Interviewer: We start with a nanobody against a DUF1214 domain-containing protein from Thiolapillus.

Target: MWGASDNWDIALTYRHLEWDVCGKSIDGNKLYKLEIPRDMPVKQFWSLILYDADAWAFIYTREGKVGISSYEMDKLKKDPDGGVTLYFGPNPPEGLESNWIPTAGKRVDPAVRFYGAKPEIVDRSWVMPDVTPVN

Starting binder: EVQLVESGGGTVQPGGSLRLSCEVSGTSVGISETGWDRQAPGKQRELVATIIILGVTYYADSVKGRFAISRDKDKNTVYLEMNNLKPEDTAVYYCDVEVLYRRLRGLLRSWGQGTQVTVSS

Co-folded model of the target and the binder:
């Protein structure tokens, strides 16, 4: 169990996206996407890190890539509106390796973190987009 | 279990500098963040700086531009370089680590015993 002050809730907040839009487990043998809007409500940065939802551990791969943060925005392929779509799966979509986090076939729990959360995170008026399968 | 040992605190004049160090041991579990908190007398503990597993850093607004966090993965050590220190930086500084905690499917944050930093003229 962890303890944090109210200042920590403002400085660092996170959401687990353990279930897809239909409420099903995120099966890392399949490809999923998460559309990150241009206007994430953070003062400094956001990150997305994948955890093995069964072992509750980082997913270690040859690529060594456990997540992506907004610090990498200049290296990511952008959506037309300026946001970015991130992908989780055993292999990257063609041409989207920069936006991809390997799953190694694990059931995954993506966690998005907000560093310097703006008020709409705290009052929950802003809603995180859902993880959706890519058929 | 994680063990945290802070060092480097002390007394300095305004405008001075200090470097805090924290050795982290018992780290066979996944560490998602390491960082520094502080608590001044009569105040709530606040997050000062953190460095995440991806290598990105966060700073509280009150210390941005003056403090720098870094880590040495080979030595399992996190550092806080504190420059242009002000009286309002006076506090006990705690090293912290956030680890994956499997049994509760959550994150567990642990702190060291703290090191005093005093900035006075």
């Amino acid at each position: 169990m962890w303890g944090a002050s109210d200042n920590w809730d403002i400085a660092l907040t996170y959401r687990h996206l353990e279930w897809d839009v239909c409420g099903k487990s995120i099966d890392g043998n399949k490809l999923y996407k998460l559309e990150i809007p241009r206007d994430m409500p953070v003062k400094q940065f956001w990150s997305l890190i994948l955890y093995d939802a069964d072992a509750w551990a980082f997913i270690y791969t040859r690529e060594g890539k456990v997540g992506i943060s907004s610090y990498e925005m200049d290296k990511l392929k952008k959506d037309p509106d300026g946001g970015v779509t991130l992908y989780f799966g055993p292999n990257p979509p063609e041409g989207l390796e920069s936006n991809w986090i390997p799953t190694a076939g694990k059931r995954v729990d993506p966690a998005v973190r907000f560093y310097g959360a703006k008020p709409e995170i705290v009052d929950r008026s802003w809603v995180m987009p859902d993880v959706t399968p890519v058929n | 279990e994680v063990q945290l040992v802070e060092s480097g605190g002390g007394t300095v004049q305004p405008g001075g500098s200090l470097r805090l160090s924290c050795e982290v041991s018992g780290t066979s579990v996944g560490i998602s963040e390491t960082g520094w908190d502080r608590q001044a007398p009569g105040k709530q503990r606040e997050l000062v700086a953190t460095i995440i597993i991806l290598g990105v850093t966060y700073y509280a607004d009150s210390v941005k531009g003056r403090f720098a966090i870094s880590r040495d993965k080979d030595k399992n050590t996190v550092y806080l370089e504190m420059n242009n220190l002000k009286p309002e930086d006076t506090a006990v500084y705690y090293c912290d680590v956030e680890v994956l905690y499997r049994r509760l499917r959550g994150l567990l944050r642990s702190w060291g015993q703290g090191t005093q930093v005093t900035v006075s003229s």

How does it sit?

Designer: The structures and every shift in binding are computed, with no measurement to confirm them. Numbering is sequential along each chain. The binder's CDR2 covers target Phe45, Ile49 and Tyr115, while its framework leans on target Trp8. In CDR3, Leu100 nestles among target Tyr51, Trp56 and Phe58, and Glu98 forms a salt bridge with target Arg113. This design is our first template.

Interviewer: Ile53Leu with Arg102Lys: good idea or bad idea for binding?

Designer: Bad idea; predicted binding drops sharply. CDR2 residue 53 leaves target Phe58 and Val66 for Tyr60, while Lys102 in CDR3 settles against target Trp56. The binder shifts, and its Leu54 loses the target's Gly67 to Ser69 strand. Neither substitution can be blamed alone.

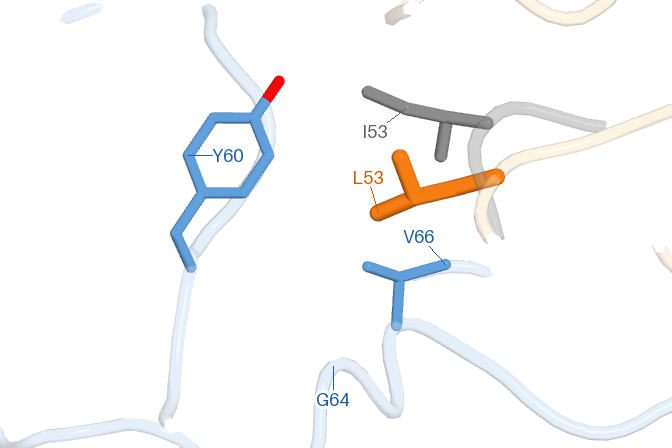
Ile53Leu near target Tyr60, Gly64 and Val66, with the old side chain gray, the new orange and target residues blue. The close-ups each come from a single predicted structure, whose polar contacts are dashed; some don't hold up in repeat predictions, and the text doesn't count them.

Interviewer: Before I order Val56Pro, does it hurt binding?

Designer: No, it's predicted to be essentially neutral. Proline keeps this CDR2 position's contacts with target Phe45 and Tyr71. The pose moves and some neighboring packing goes, at no apparent net cost. We keep valine.

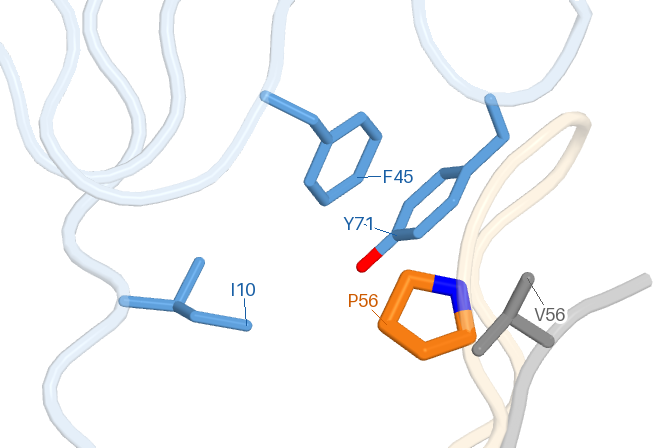
Val56Pro, overlaid on the new pose, with target Ile10, Phe45 and Tyr71.

Interviewer: Does Leu107Pro retain less affinity than the template?

Designer: No, computed affinity is about the same. This CDR3 residue still meets target Tyr14 and adds Trp56, without earning a place in the template.

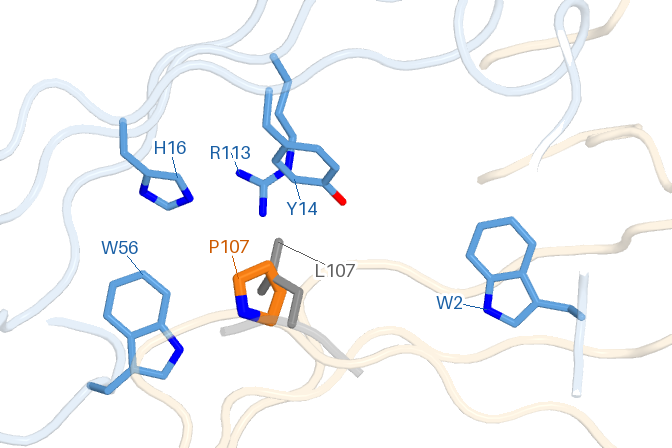
Leu107Pro with target Tyr14, His16 and Trp56.

Interviewer: Is Ile52Pro with Glu98Arg a good idea?

Designer: No, predicted binding is far worse. Binder Ile52 lay against target Phe45 and Tyr115, and Glu98 paired with target Arg113; now the binder cannot be placed reliably. Charge repulsion or a proline-distorted CDR2 could be responsible.

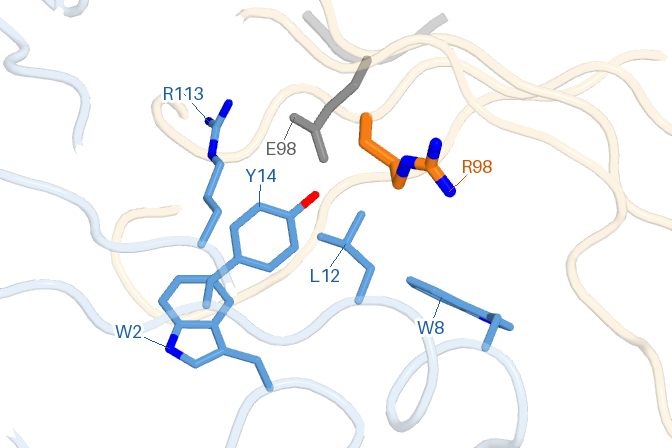
Glu98Arg with target Trp8, Tyr14 and Arg113.

Interviewer: Would Leu54Arg hurt?

Designer: Yes, modelled binding suffers. This CDR2 leucine fits against target Ile49 and Gly67 to Ser69, whereas arginine reaches only Gly64. The binder shifts, losing packing on target Tyr115. A long, charged side chain probably suits that patch poorly.

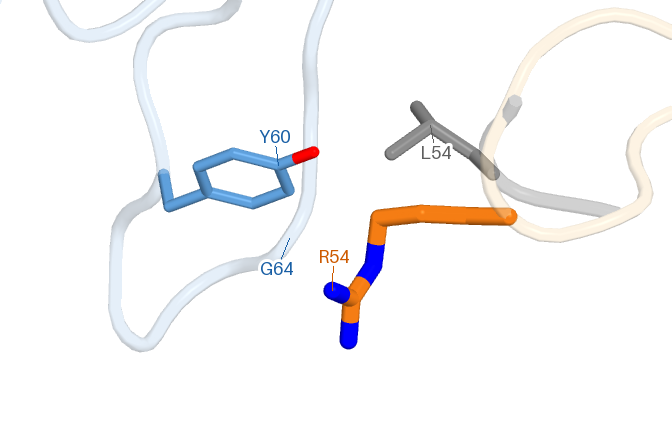
Leu54Arg, overlaid on the new pose, with target Tyr60 and Gly64.

Interviewer: Does Thr50Ile hold less affinity than the template?

Designer: No, it's expected to hold about the same. Isoleucine at this CDR2 site keeps target Tyr115 and adds Leu12, but the extra nonpolar contact seems to buy nothing. Threonine stays.

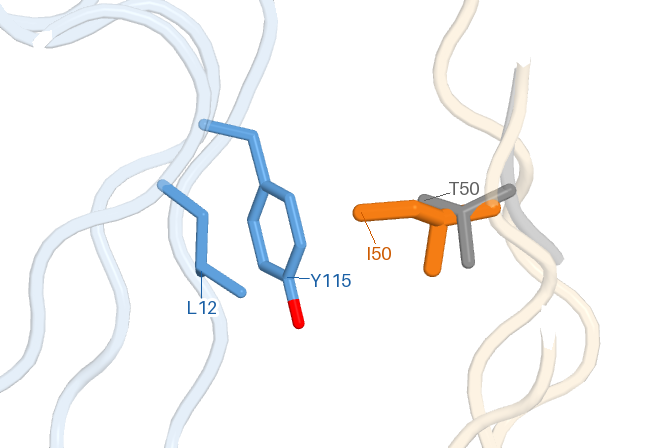
Thr50Ile with target Leu12 and Tyr115.

Interviewer: Val56Ala with Gly106Asp: good or bad?

Designer: Bad; predicted binding drops. Alanine gives up target Phe45 and Tyr71, and CDR3 residue 106 loses its backbone hydrogen bond to target Trp56 as the pose shifts. Alanine may be too short, or the loop may need glycine's flexibility.

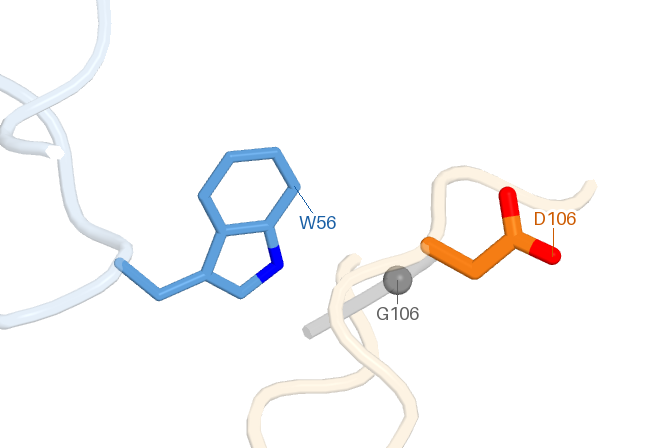
Gly106Asp with target Trp56.

Interviewer: Before Leu54Asp with Arg105Ser goes on the order sheet, does it harm binding?

Designer: Yes, computed binding weakens. Asp54 only grazes target Gly64 to Val66, and CDR3 residue 105 loses its hydrogen bond to the backbone of target Ala53. The binder moves again. That fits a dislike of charge at its position 54, though this trial doesn't isolate it.

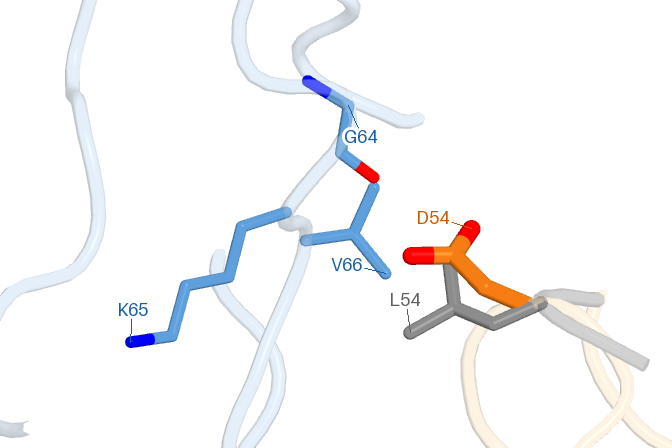
Leu54Asp, overlaid on the new pose, with target Gly64, Lys65 and Val66.

Interviewer: Does Leu107Ile give up any affinity?

Designer: No, predicted affinity stays level, and the template stands. Leucine rests on target Tyr14, while isoleucine just brushes it and its neighbors. Together with the proline result, this suggests a tolerant position.

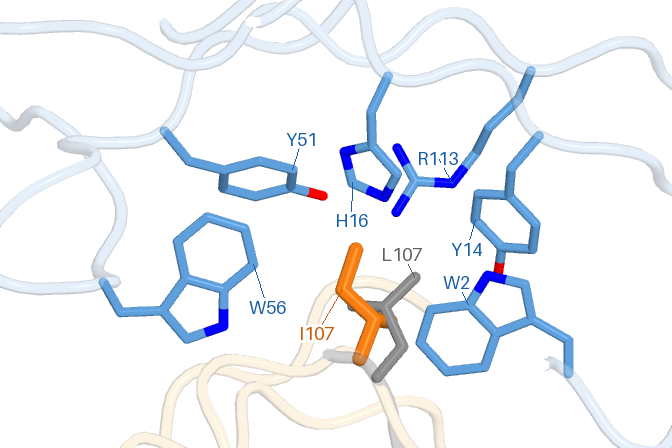
Leu107Ile with target Tyr14, His16, Tyr51, Trp56 and Arg113.

Interviewer: Ser32Leu with Ile52Glu: good idea or bad?

Designer: Good idea; predicted affinity rises, and both join the template. In CDR1, serine hardly reached target Phe58 and Arg113, but leucine presses against both. Where Ile52 offered only packing, glutamate hydrogen bonds to target Ser47 and Tyr115 and forms a salt bridge with Arg113. Filling space and satisfying polar groups could each help, so the credit belongs to the pair.

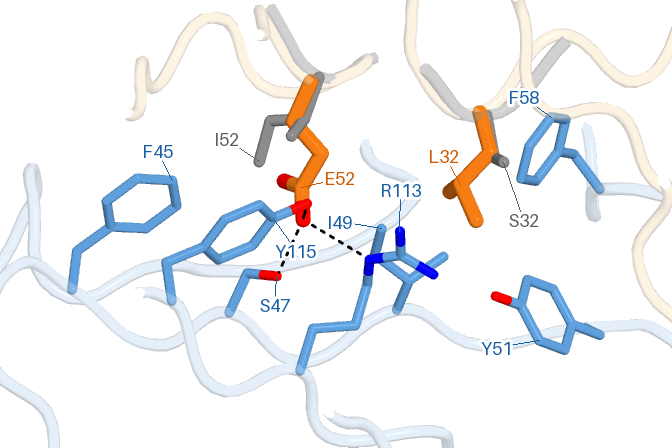
Ser32Leu and Ile52Glu with target Ser47, Phe58, Arg113 and Tyr115.

Interviewer: If I order Ile31Val, will binding suffer?

Designer: No, it's modelled as essentially neutral. Either side chain at this CDR1 position only skims target Phe58, so presumably little is at stake. We keep isoleucine.

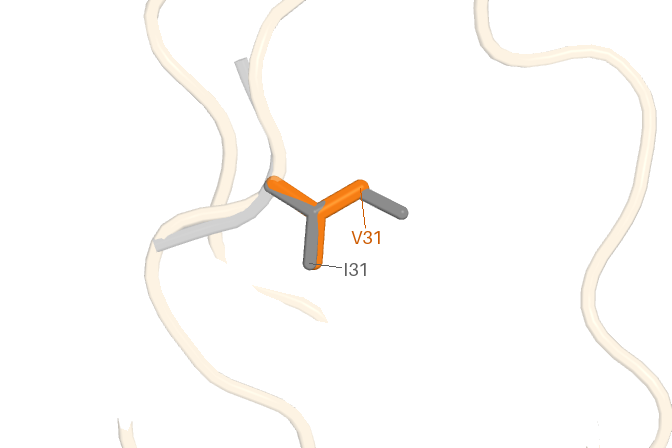
Ile31Val, with no target residue near enough to draw.

Interviewer: Does Ile53Met retain less affinity than the template?

Designer: Yes, it's predicted to retain less. Methionine keeps target Phe58 and Val66 and even adds Ile49, so the contacts don't explain the loss.

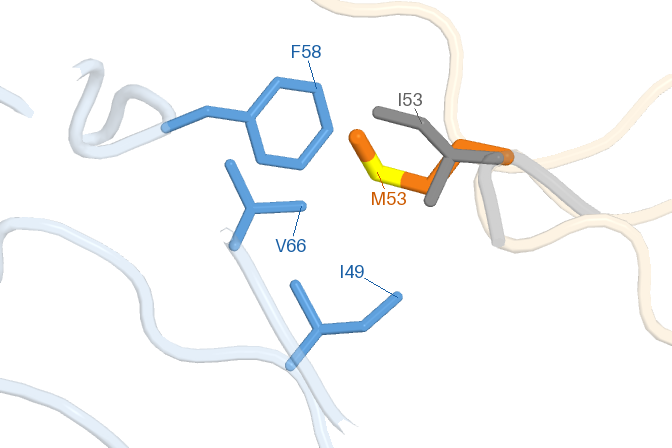
Ile53Met with target Ile49, Phe58 and Val66.

Interviewer: What about Val56Pro on the current template: good or bad?

Designer: Good; computed affinity rises, and proline is carried forward. It touches target Phe45 and Tyr71 as valine did. Elsewhere, binder Leu32 gains target Ile49 and Tyr51, binder Glu52 trades target Ile49 for Phe45, and binder Ile53 loses target Val66. Since this substitution was neutral earlier, a stiffer CDR2 may pay off only alongside the new pair.

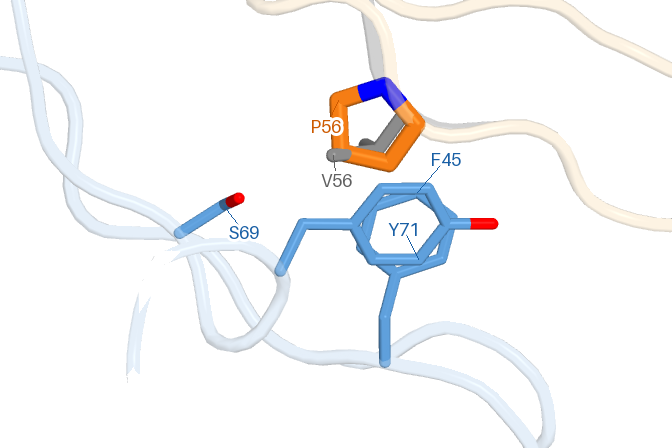
Val56Pro with target Phe45, Ser69 and Tyr71.

Interviewer: Before I order Ile53Leu with Arg109Asp, does it hurt?

Designer: Yes, predicted binding suffers badly. Residue 53 still meets target Phe58, but CDR3 residue 109 lets go of target Trp8. That loop also loses contacts from Arg102 to target Trp56 and from Arg105 to target Ala53. Aspartate may unsettle CDR3, but Ile53Leu appears in two steep declines and can't be cleared.

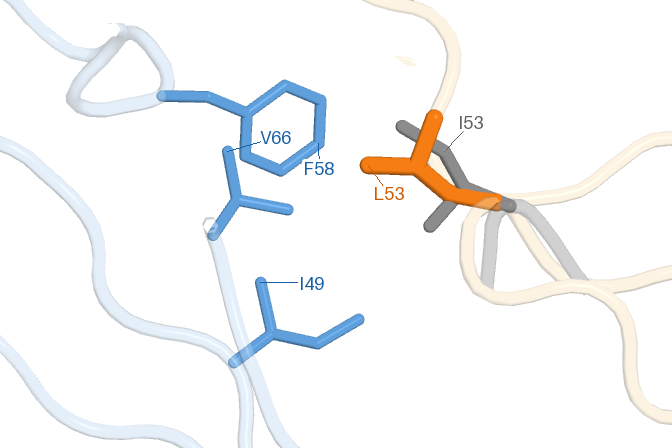
Ile53Leu with target Ile49, Phe58 and Val66.

Interviewer: Does Gly30Asp with Leu32His keep less affinity?

Designer: Yes, less is predicted. In CDR1, residue 30 loses its faint touch on target Phe58, and histidine keeps none of leucine's packing against target Ile49, Tyr51, Phe58 and Arg113. That largely nonpolar patch plausibly prefers leucine, although the aspartate may contribute.

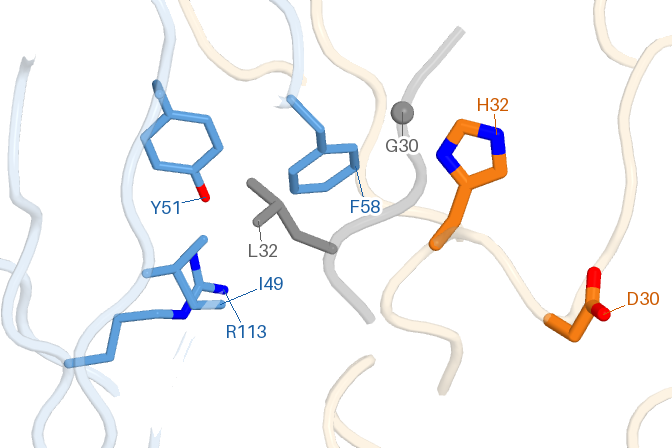
Gly30Asp and Leu32His with target Ile49, Tyr51, Phe58 and Arg113.

Interviewer: Tyr58Ile with Gly106Arg: good idea or bad?

Designer: Bad; modelled binding falls steeply. CDR2 residue 58 keeps target Gln44 and Tyr115 while exchanging Ala11 for Ile10 and Phe45. Binder residue 106 loses its backbone hydrogen bond to target Trp56, as it did with aspartate. That points toward glycine mattering, though it is never replaced alone.

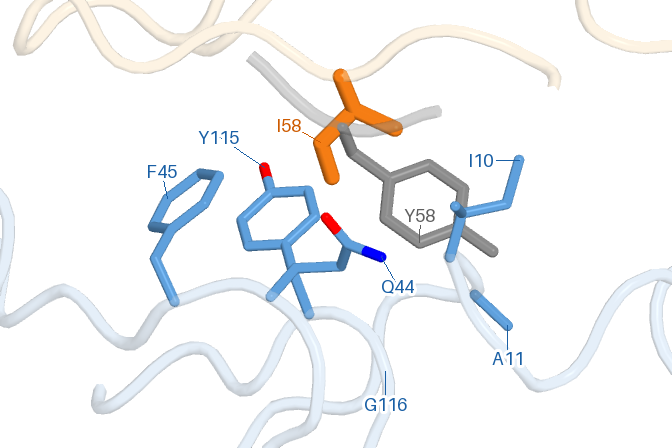
Tyr58Ile with target Ile10, Ala11, Gln44, Phe45 and Tyr115.

Interviewer: Which design comes out best?

Designer: The one carrying Ser32Leu, Ile52Glu and Val56Pro. It is predicted to bind far better than the start, with a confidently modelled interface.

Final binder: EVQLVESGGGTVQPGGSLRLSCEVSGTSVGILETGWDRQAPGKQRELVATIEILGPTYYADSVKGRFAISRDKDKNTVYLEMNNLKPEDTAVYYCDVEVLYRRLRGLLRSWGQGTQVTVSS

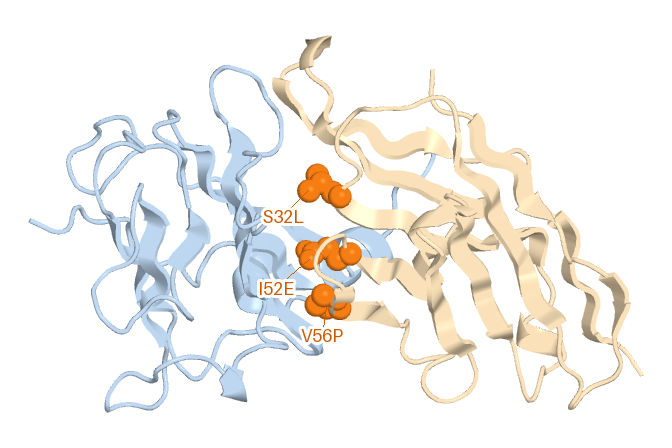
The final complex, with the target pale blue, the binder pale orange and the changed side chains as orange spheres.

Interviewer: So what does this target want from a binder?

Designer: The predictions favor acidic side chains at the polar center, with nonpolar packing around them. Binder Glu33, Glu52 and Glu98 all pair with target Arg113, and the first two hydrogen bond to target Tyr115. Binder Leu32, Ile53, Leu54 and Leu100 cover the target surface around Ile49, Tyr51 and Phe58. With Leu32 and Glu52 present, proline is favored at binder position 56, facing target Phe45 and Tyr71.

They also favor keeping binder Tyr58, Arg105, Gly106 and Arg109, although that evidence comes from paired substitutions. Binder positions 31, 50 and 107 tolerate the replacements tried. The predictions argue against charge at 54, replacing isoleucine at 53, and combining proline at 52 with arginine at 98. An added contact alone is no reason to expect tighter binding.